A tyrosine, set in a helix directly after an aspartate, marks the site addressed here on L-threonylcarbamoyladenylate synthase from Bacteroidales. The binder was a 77-residue minibinder with two helices. All structures, and all judgments of whether a mutation strengthened, weakened or preserved binding, were computed rather than measured.

Target sequence: MFNAAEMSMQDDIEAAVSVLRGGGVILYPTDTVWGLGCDACNDYAVAHIFDIKRRPSAKSMLLLVSGMEMVSRHVASVPDAARSILADAKRPTTIIYDSVRSISPLLFAEDGSVGIRIPDYHFCAELCRLLGKPIVSTSANISGHPAPAAFAQIDRQIIDAADYVCETGRAGRPQMQPSDIIKVSADGTVTNIRVFDSGLDQRPKG

Starting binder sequence: SEEELRKLRRELKEAYLEFFREKFQEARKKHGPLTRAIRRKISPEHAEEEAERREDIREAYRELQEEYLRRRARRRR

Computed backbone of the complex, before any changes:
């Protein structure tokens, strides 16, 4: 018998997945920043996140998936350029696709596109795998306010609104950089929306 | 045009979100601030009516998406 103070990561994942399956909203760690998430196929849950965040309807939210197999289930034809970018990526990378399907219509950007990321983080990979569906990922803040860098910076209002607040990663180091974002159109056109360059400027001024 | 399609997507998304905002507001009036327990209780009690209204809105969204695709096909002619 284990007491409640010794919840394992696996117990945490299973509790979060149970909430996701029930159409709930979770507050969970990612390989970038803490996120609010839900089943991307559940309109009610998606709308609830917009409400919690006071997020403008014009804004979209990103999806986390377990791997390329799940991407292929939700993107009609994955461009070769997207595969090459992800194979070479050295940082968390979001690809914006324009032929996404089988998700809540509330998640499309105005141009019909959706950003999707494969997290390099066991916790998130297991959430997506066990749920069997994409998970919404948006920063854990009221819209228009800075995204929290660590759990301790998350507004109490956000914590109170979540149906489950993951135990894993609360003492983790601040995450200050979000993912790269690269748009890859169905015709193969590549547009860098946000790409961080970490290799050029280690000693800027004398 | 791309601008017409962006406007249509925005309007449909706003309409769909307004449907849910009404439900959240009704829940708050009846039960106070929304909590997990309250959302679960309300959702099962109204499942059939909610499902029908959601399907009506989803059908409207589907029709709008089909019109979008038809306009793109004509543009390629």
């Amino acid at each position: 018998m284990f007491n409640a103070a010794e919840m394992s990561m696996q117990d945490d994942i299973e509790a979060a997945v149970s909430v996701l399956r029930g159409g709930g909203v979770i507050l969970y760690p990612t390989d970038t920043v803490w996120g609010l998430g839900c089943d991307a196929c559940n309109d009610y849950a998606v709308a609830h996140i917009f409400d919690i965040k006071r997020r403008p309807s014009a804004k979209s939210m990103l999806l986390l998936v377990s791997g390329m197999e799940m991407v292929s289930r939700h993107v009609a034809s994955v461009p070769d350029a997207a595969r090459s970018i992800l194979a070479d990526a050295k940082r968390p990378t979001t690809i914006i696709y324009d032929s996404v399907r089988s998700i809540s219509p509330l998640l499309f950007a105005e141009d019909g596109s959706v950003g999707i990321r494969i997290p390099d983080y066991h916790f998130c990979a297991e959430l997506c795998r066990l749920l069997g569906k994409p998970i919404v990922s948006t920063s854990a803040n009221i819209s228009g306010h800075p995204a929290p860098a660590a759990f301790a910076q998350i507004d109490r209002q956000i914590i109170d609104a979540a149906d489950y607040v993951c135990e894993t990663g609360r003492a983790g180091r601040p995450q200050m950089q979000p993912s790269d974002i690269i748009k890859v159109s169905a015709d193969g056109t590549v547009t860098n929306i946000r790409v961080f360059d970490s290799g050029l400027d280690q000693r800027p001024k004398g | 045009s791309e601008e017409e399609l962006r406007k249509l997507r925005r309007e449909l998304k706003e309409a769909y979100l307004e449907f849910f905002r009404e439900k959240f507001q009704e829940a708050r009036k009846k039960h106070g601030p929304l909590t997990r327990a309250i959302r679960r209780k309300i959702s099962p009690e109204h499942a059939e009516e909610e499902a029908e209204r959601r399907e009506d809105i989803r059908e409207a969204y589907r029709e709008l998406q089909e019109e979008y695709l038809r306009r793109r096909a004509r543009r390629r002619r």

Round 1 changed K to N at position 13, in the binder's first helix, and predicted affinity fell. The lysine had lain against target F50, S57 and L106 while hydrogen bonding to the backbone of S57, K59, L106 and F108. The variant could not be placed confidently, suggesting that asparagine was too short to reach those backbone groups.

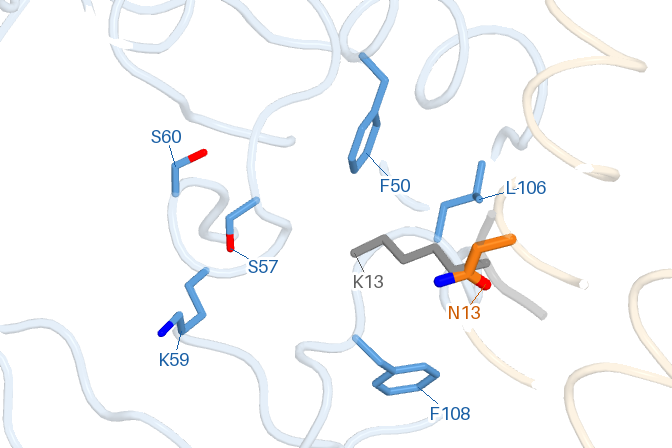
K to N at position 13 near target F50, S57, L106 and F108, with the old side chain gray, the new one orange and target residues blue. Only one of the repeated predictions is pictured each time, with dashes for its possible hydrogen bonds; the text follows the consensus of the predictions, so the two can differ.

Round 2 assessed F to D at position 24, also in the first helix, and modelled binding was weaker than for the working design. The phenylalanine had covered target Y44, A47, H48 and D51. No reliable complex emerged with aspartate, which probably covered too little surface and brought a negative charge near D51.

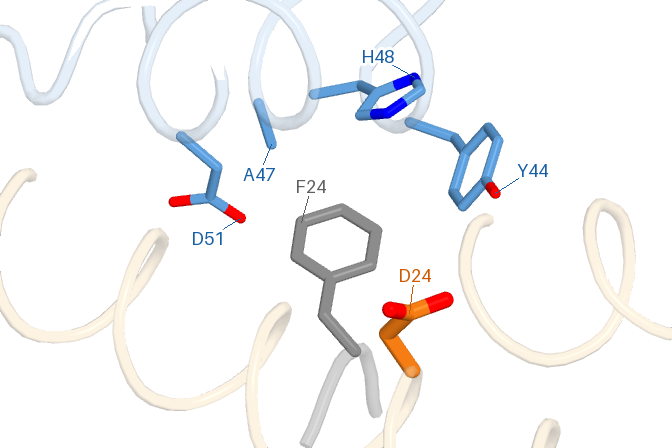
F to D at position 24, with target Y44, A47, H48 and D51.

In round 3, F to G at position 24 seemed to diminish predicted affinity. The binding geometry was again uncertain. Since glycine adds no charge, losing the ring's coverage was plausibly costly in itself, although glycine can also destabilize a helix.

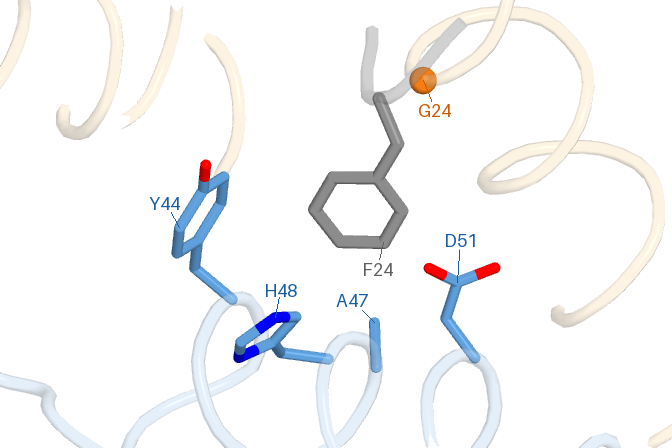
F to G at position 24, overlaid on the earlier pose, with target Y44, A47, H48 and D51.

With R to E at position 39, in the second helix, the modelled complex of round 4 was likely about as tight as before. The arginine had touched target H48 and formed a salt bridge with D163, whereas glutamate made no lasting contact. The binder shifted, and new contacts from its I57 to target Y44 and its Y61 to target D43 may have offset the losses. The mutation was not kept.

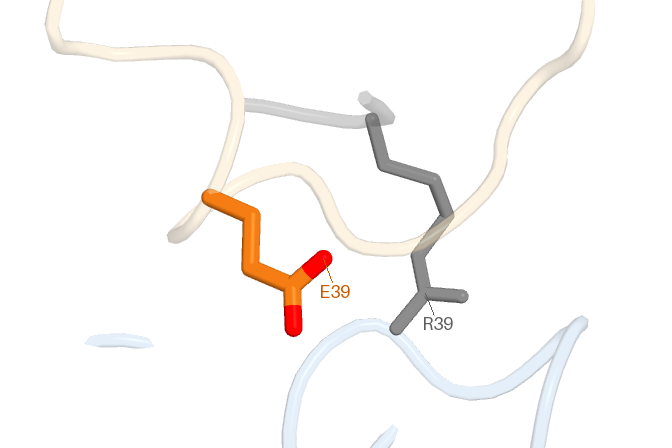
R to E at position 39, with the old binder overlaid on the new pose.

Incorporating F to R at position 24 in round 5 was predicted to leave affinity roughly unaltered. In a shifted pose, arginine lay along target H48 and D51, hydrogen bonded to the A47 backbone and formed a salt bridge with D51, while binder R28 lost its own. A long side chain of complementary charge could apparently replace the ring where aspartate and glycine could not. Phenylalanine was retained.

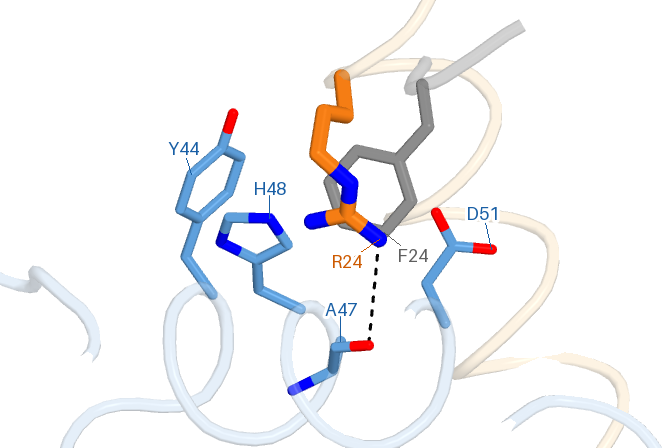
F to R at position 24, with target Y44, A47, H48 and D51.

Introducing L to S at position 17 in round 6 lowered predicted binding sharply. This first-helix leucine had nestled among target A47, F50, S57 and L106, and the variant had no dependable placement. Small, polar serine presumably left that largely hydrophobic patch unfilled.

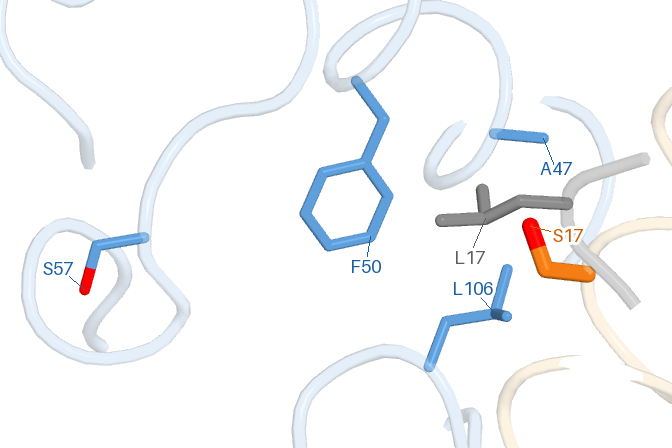
L to S at position 17, with target A47, F50, S57 and L106.

Round 7 changed R to H at position 58, in the second helix, and predicted affinity rose sharply. The arginine's salt bridge with target D43 gave way to a hydrogen bond, and the histidine ring also rested against P105. Further along the helix, binder Y61 reached target F108, while Q65 and Y68 hydrogen bonded to target D98. The compact ring may have let this helix settle more closely. The variant became the working design.

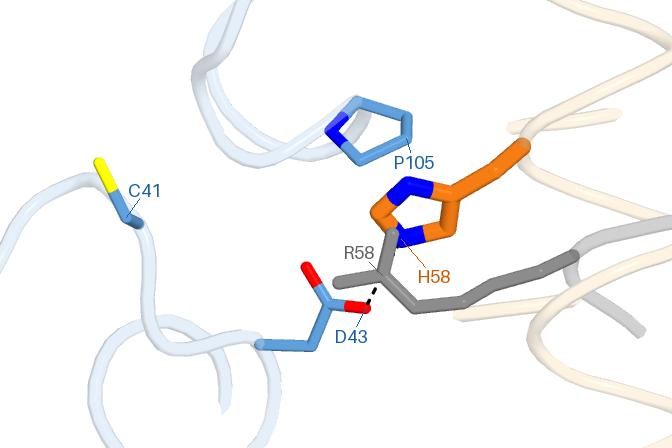
R to H at position 58, with target C41, D43 and P105.

Round 8 assessed R to L at position 39, and modelled binding was much weaker. The arginine had by then engaged target Y44, H48 and D163, none of which leucine held. Glutamate had also given up this position's contacts, at little cost in the earlier design, so their loss alone did not explain the drop.

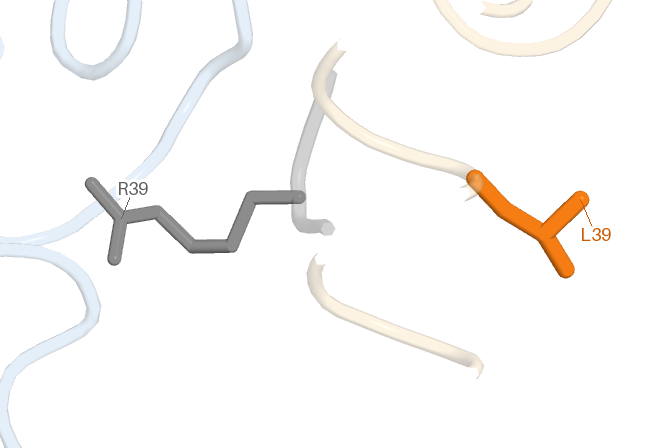
R to L at position 39, with the old binder overlaid on the new pose.

In round 9, S to Y at position 43 seemed to enhance predicted affinity. This second-helix serine had made no persistent contact, but tyrosine reached target Y44. Binder H46 also began to touch and hydrogen bond to Y44, so the gain probably came from enclosing that aromatic ring more fully. The mutation was carried forward.

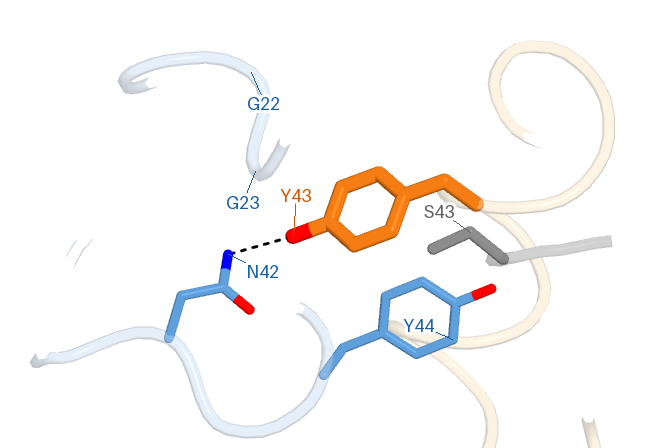
S to Y at position 43, with target G22, G23, N42 and Y44.

With R to H at position 54, in the second helix, the modelled complex of round 10 was likely looser. The arginine had only grazed target D43, whereas histidine hydrogen bonded to it. The contacts did not account for the decline, though losing a positive charge near the aspartate may have contributed.

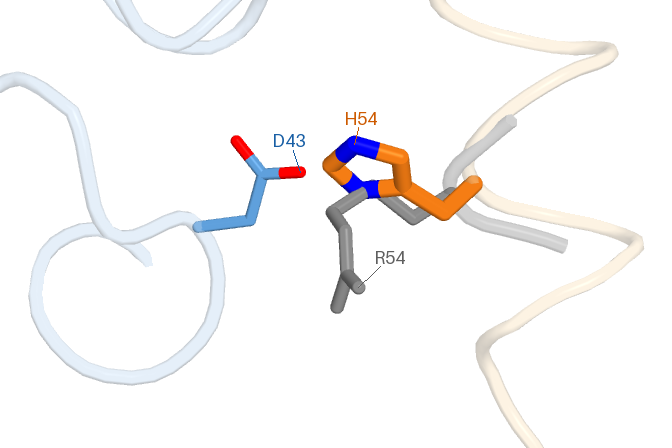
R to H at position 54, with target D43.

Incorporating Q to I at position 65 in round 11 was predicted to reduce affinity greatly. The glutamine had linked the second helix to a target loop, touching G112 and hydrogen bonding to its backbone. Isoleucine made no stable contact, and binder Y68 also lost target D98. The exposed backbone apparently suited a polar partner better than a branched hydrocarbon.

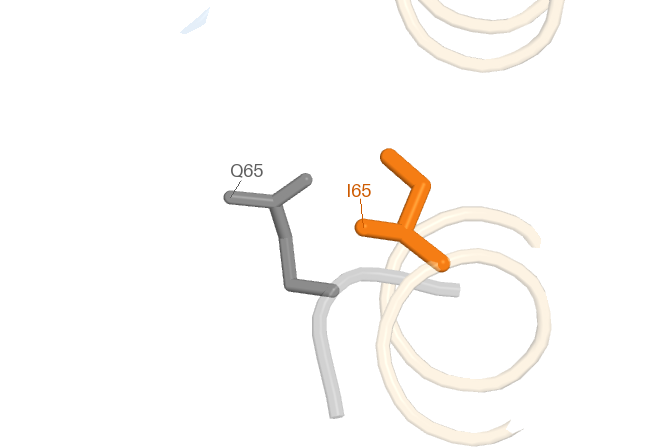
Q to I at position 65, with the old binder overlaid on the new pose.

Introducing R to A at position 76 in round 12 left predicted binding essentially intact. Alanine gave up a salt bridge with target D187 and a hydrogen bond to T189. Lying at the binder's C-terminal end, these interactions were probably too exposed to matter much. The working design kept arginine.

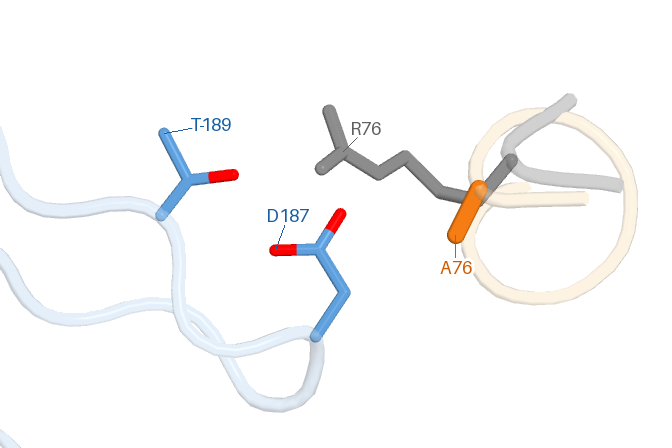
R to A at position 76, with target D187 and T189.

Round 13 changed Y to F at position 43, and predicted affinity fell. Both rings lay against target Y44, but with phenylalanine, binder F24 lost its contact there. Tyrosine's advantage over both serine and phenylalanine suggested that ring and hydroxyl both mattered, although no hydrogen bond from the hydroxyl to the target was evident.

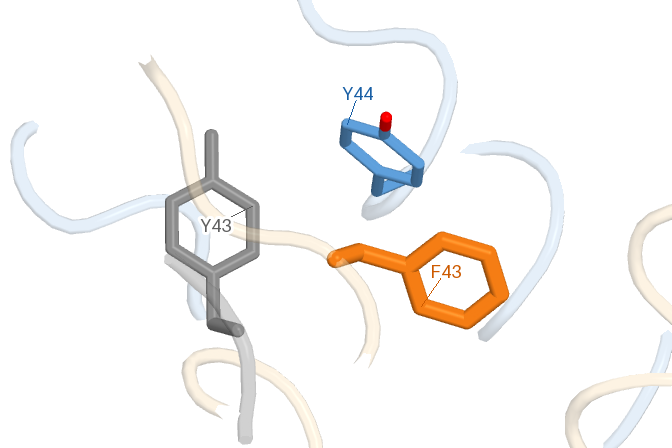
Y to F at position 43, with the old binder overlaid on the new pose, beside target Y44.

Round 14 assessed Y to R at position 68, in the second helix, and modelled binding was weaker. The tyrosine had touched and hydrogen bonded to target D98. Arginine formed a salt bridge with D98 and bonded to the backbone of D98 and D111, while binder R9 lost contact with D111. The two arginines may have competed for the same acidic loop.

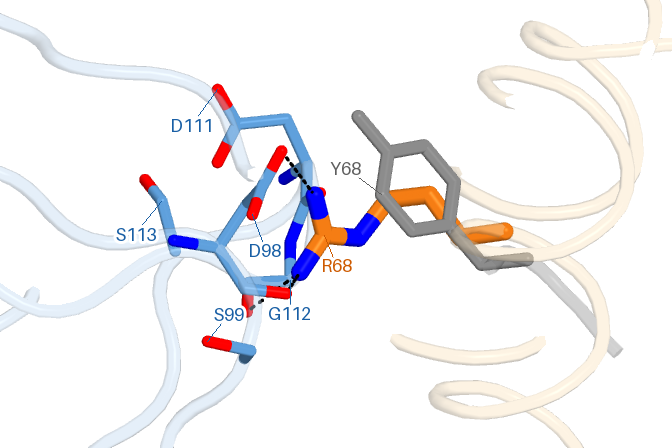
Y to R at position 68, with target D98, S99, D111 and G112.

In round 15, R to M at position 9, in the first helix, seemed to enhance predicted affinity. The arginine had hydrogen bonded to the backbone of target E110 and leaned on D111 and G112, all of which methionine merely brushed. Binder Y68 and R72 lost contacts too, so the interface offered no clear explanation. The variant became the working design.

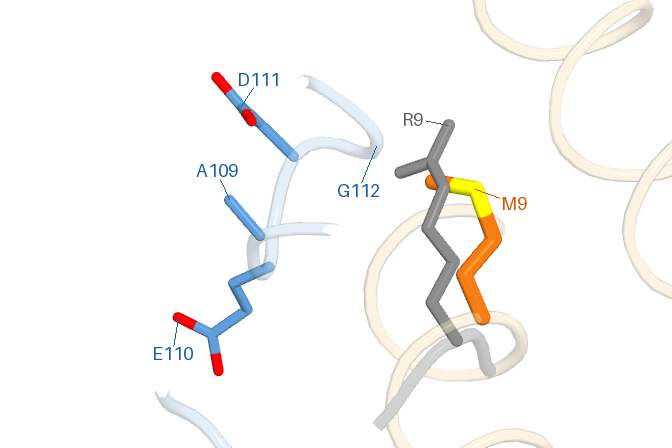
R to M at position 9, with target A109, E110, D111 and G112.

With E to L at position 50, in the second helix, the modelled complex of round 16 was likely no tighter or looser. Leucine removed a negative charge near target D43 but made only glancing contact with Y44. Any repulsion had presumably been mild, and glutamate stayed.

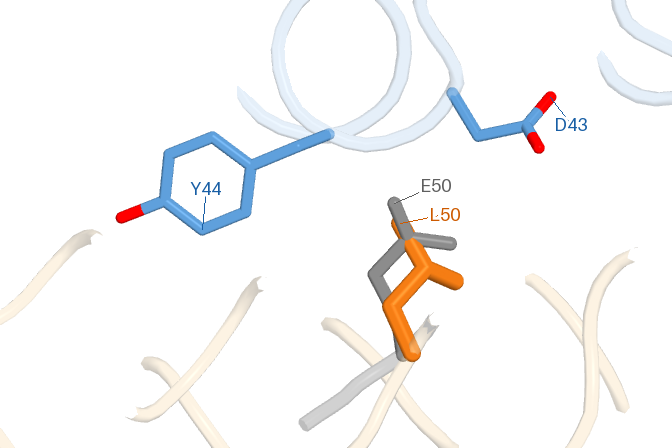
E to L at position 50, with target D43 and Y44.

Incorporating Y to I at position 61 in round 17 was predicted to reduce affinity. Both side chains met target P105 and F108 from the second helix, but the broad ring probably fitted them better. Contacts also changed elsewhere, with binder F24 losing target Y44 and binder R39 losing its hydrogen bond to target H48.

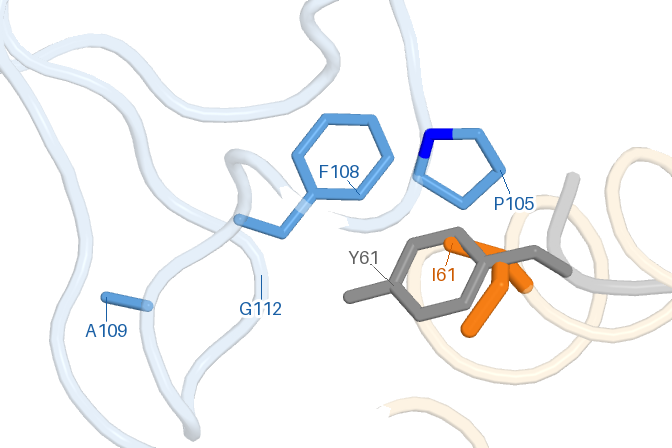
Y to I at position 61, with target P105, F108, A109 and G112.

Introducing K to E at position 7 in round 18 left predicted binding about the same. Neither side chain engaged the target consistently from this first-helix position, and binder R10 lost its salt bridge with target E110 at no apparent cost. The mutation was not adopted.

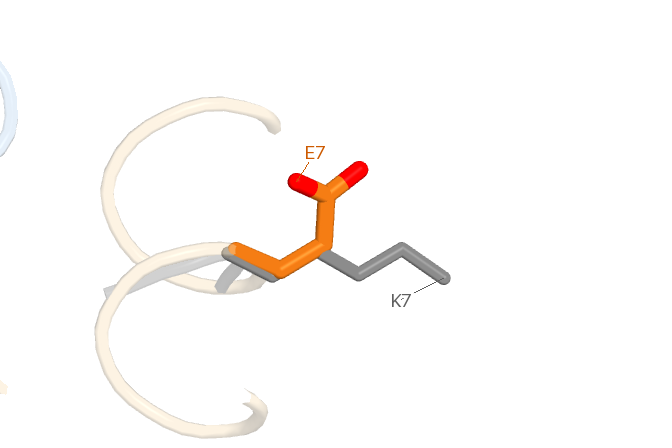
K to E at position 7, with no target residue close enough to be drawn.

The best design overall was that of round 15, combining R to H at position 58, S to Y at position 43 and R to M at position 9. Its interface was modelled with confidence, and its predicted binding far exceeded that of the starting binder.

Final binder sequence: SEEELRKLMRELKEAYLEFFREKFQEARKKHGPLTRAIRRKIYPEHAEEEAERREDIHEAYRELQEEYLRRRARRRR

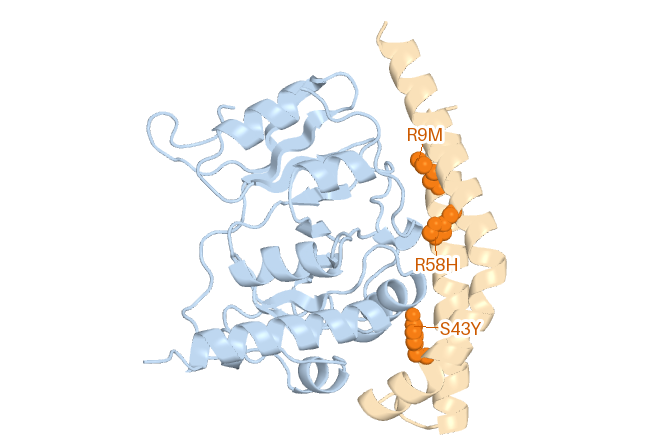
The final complex, with the target pale blue, the binder pale orange and side chains differing from the start as orange spheres.

Taken together, the predictions favored a first helix anchored by lysine at position 13 against the target's loop backbone, leucine at 17 against target F50 and L106, and a large side chain at 24, either phenylalanine or arginine, near target H48 and D51. On the second helix, they favored tyrosine at 43 beside target Y44, histidine at 58 between target D43 and P105, tyrosine at 61 over target P105 and F108, and glutamine at 65 for the backbone of target G112. Arginine was preferred to histidine at 54, tyrosine to arginine at 68, and methionine to arginine at 9, while positions 7, 50 and 76 tolerated the changes tried. The predictions argued against small side chains at 13, 17 and 24, against leucine at 39 or isoleucine at 65, and against assuming that an extra salt bridge or hydrogen bond would tighten the complex.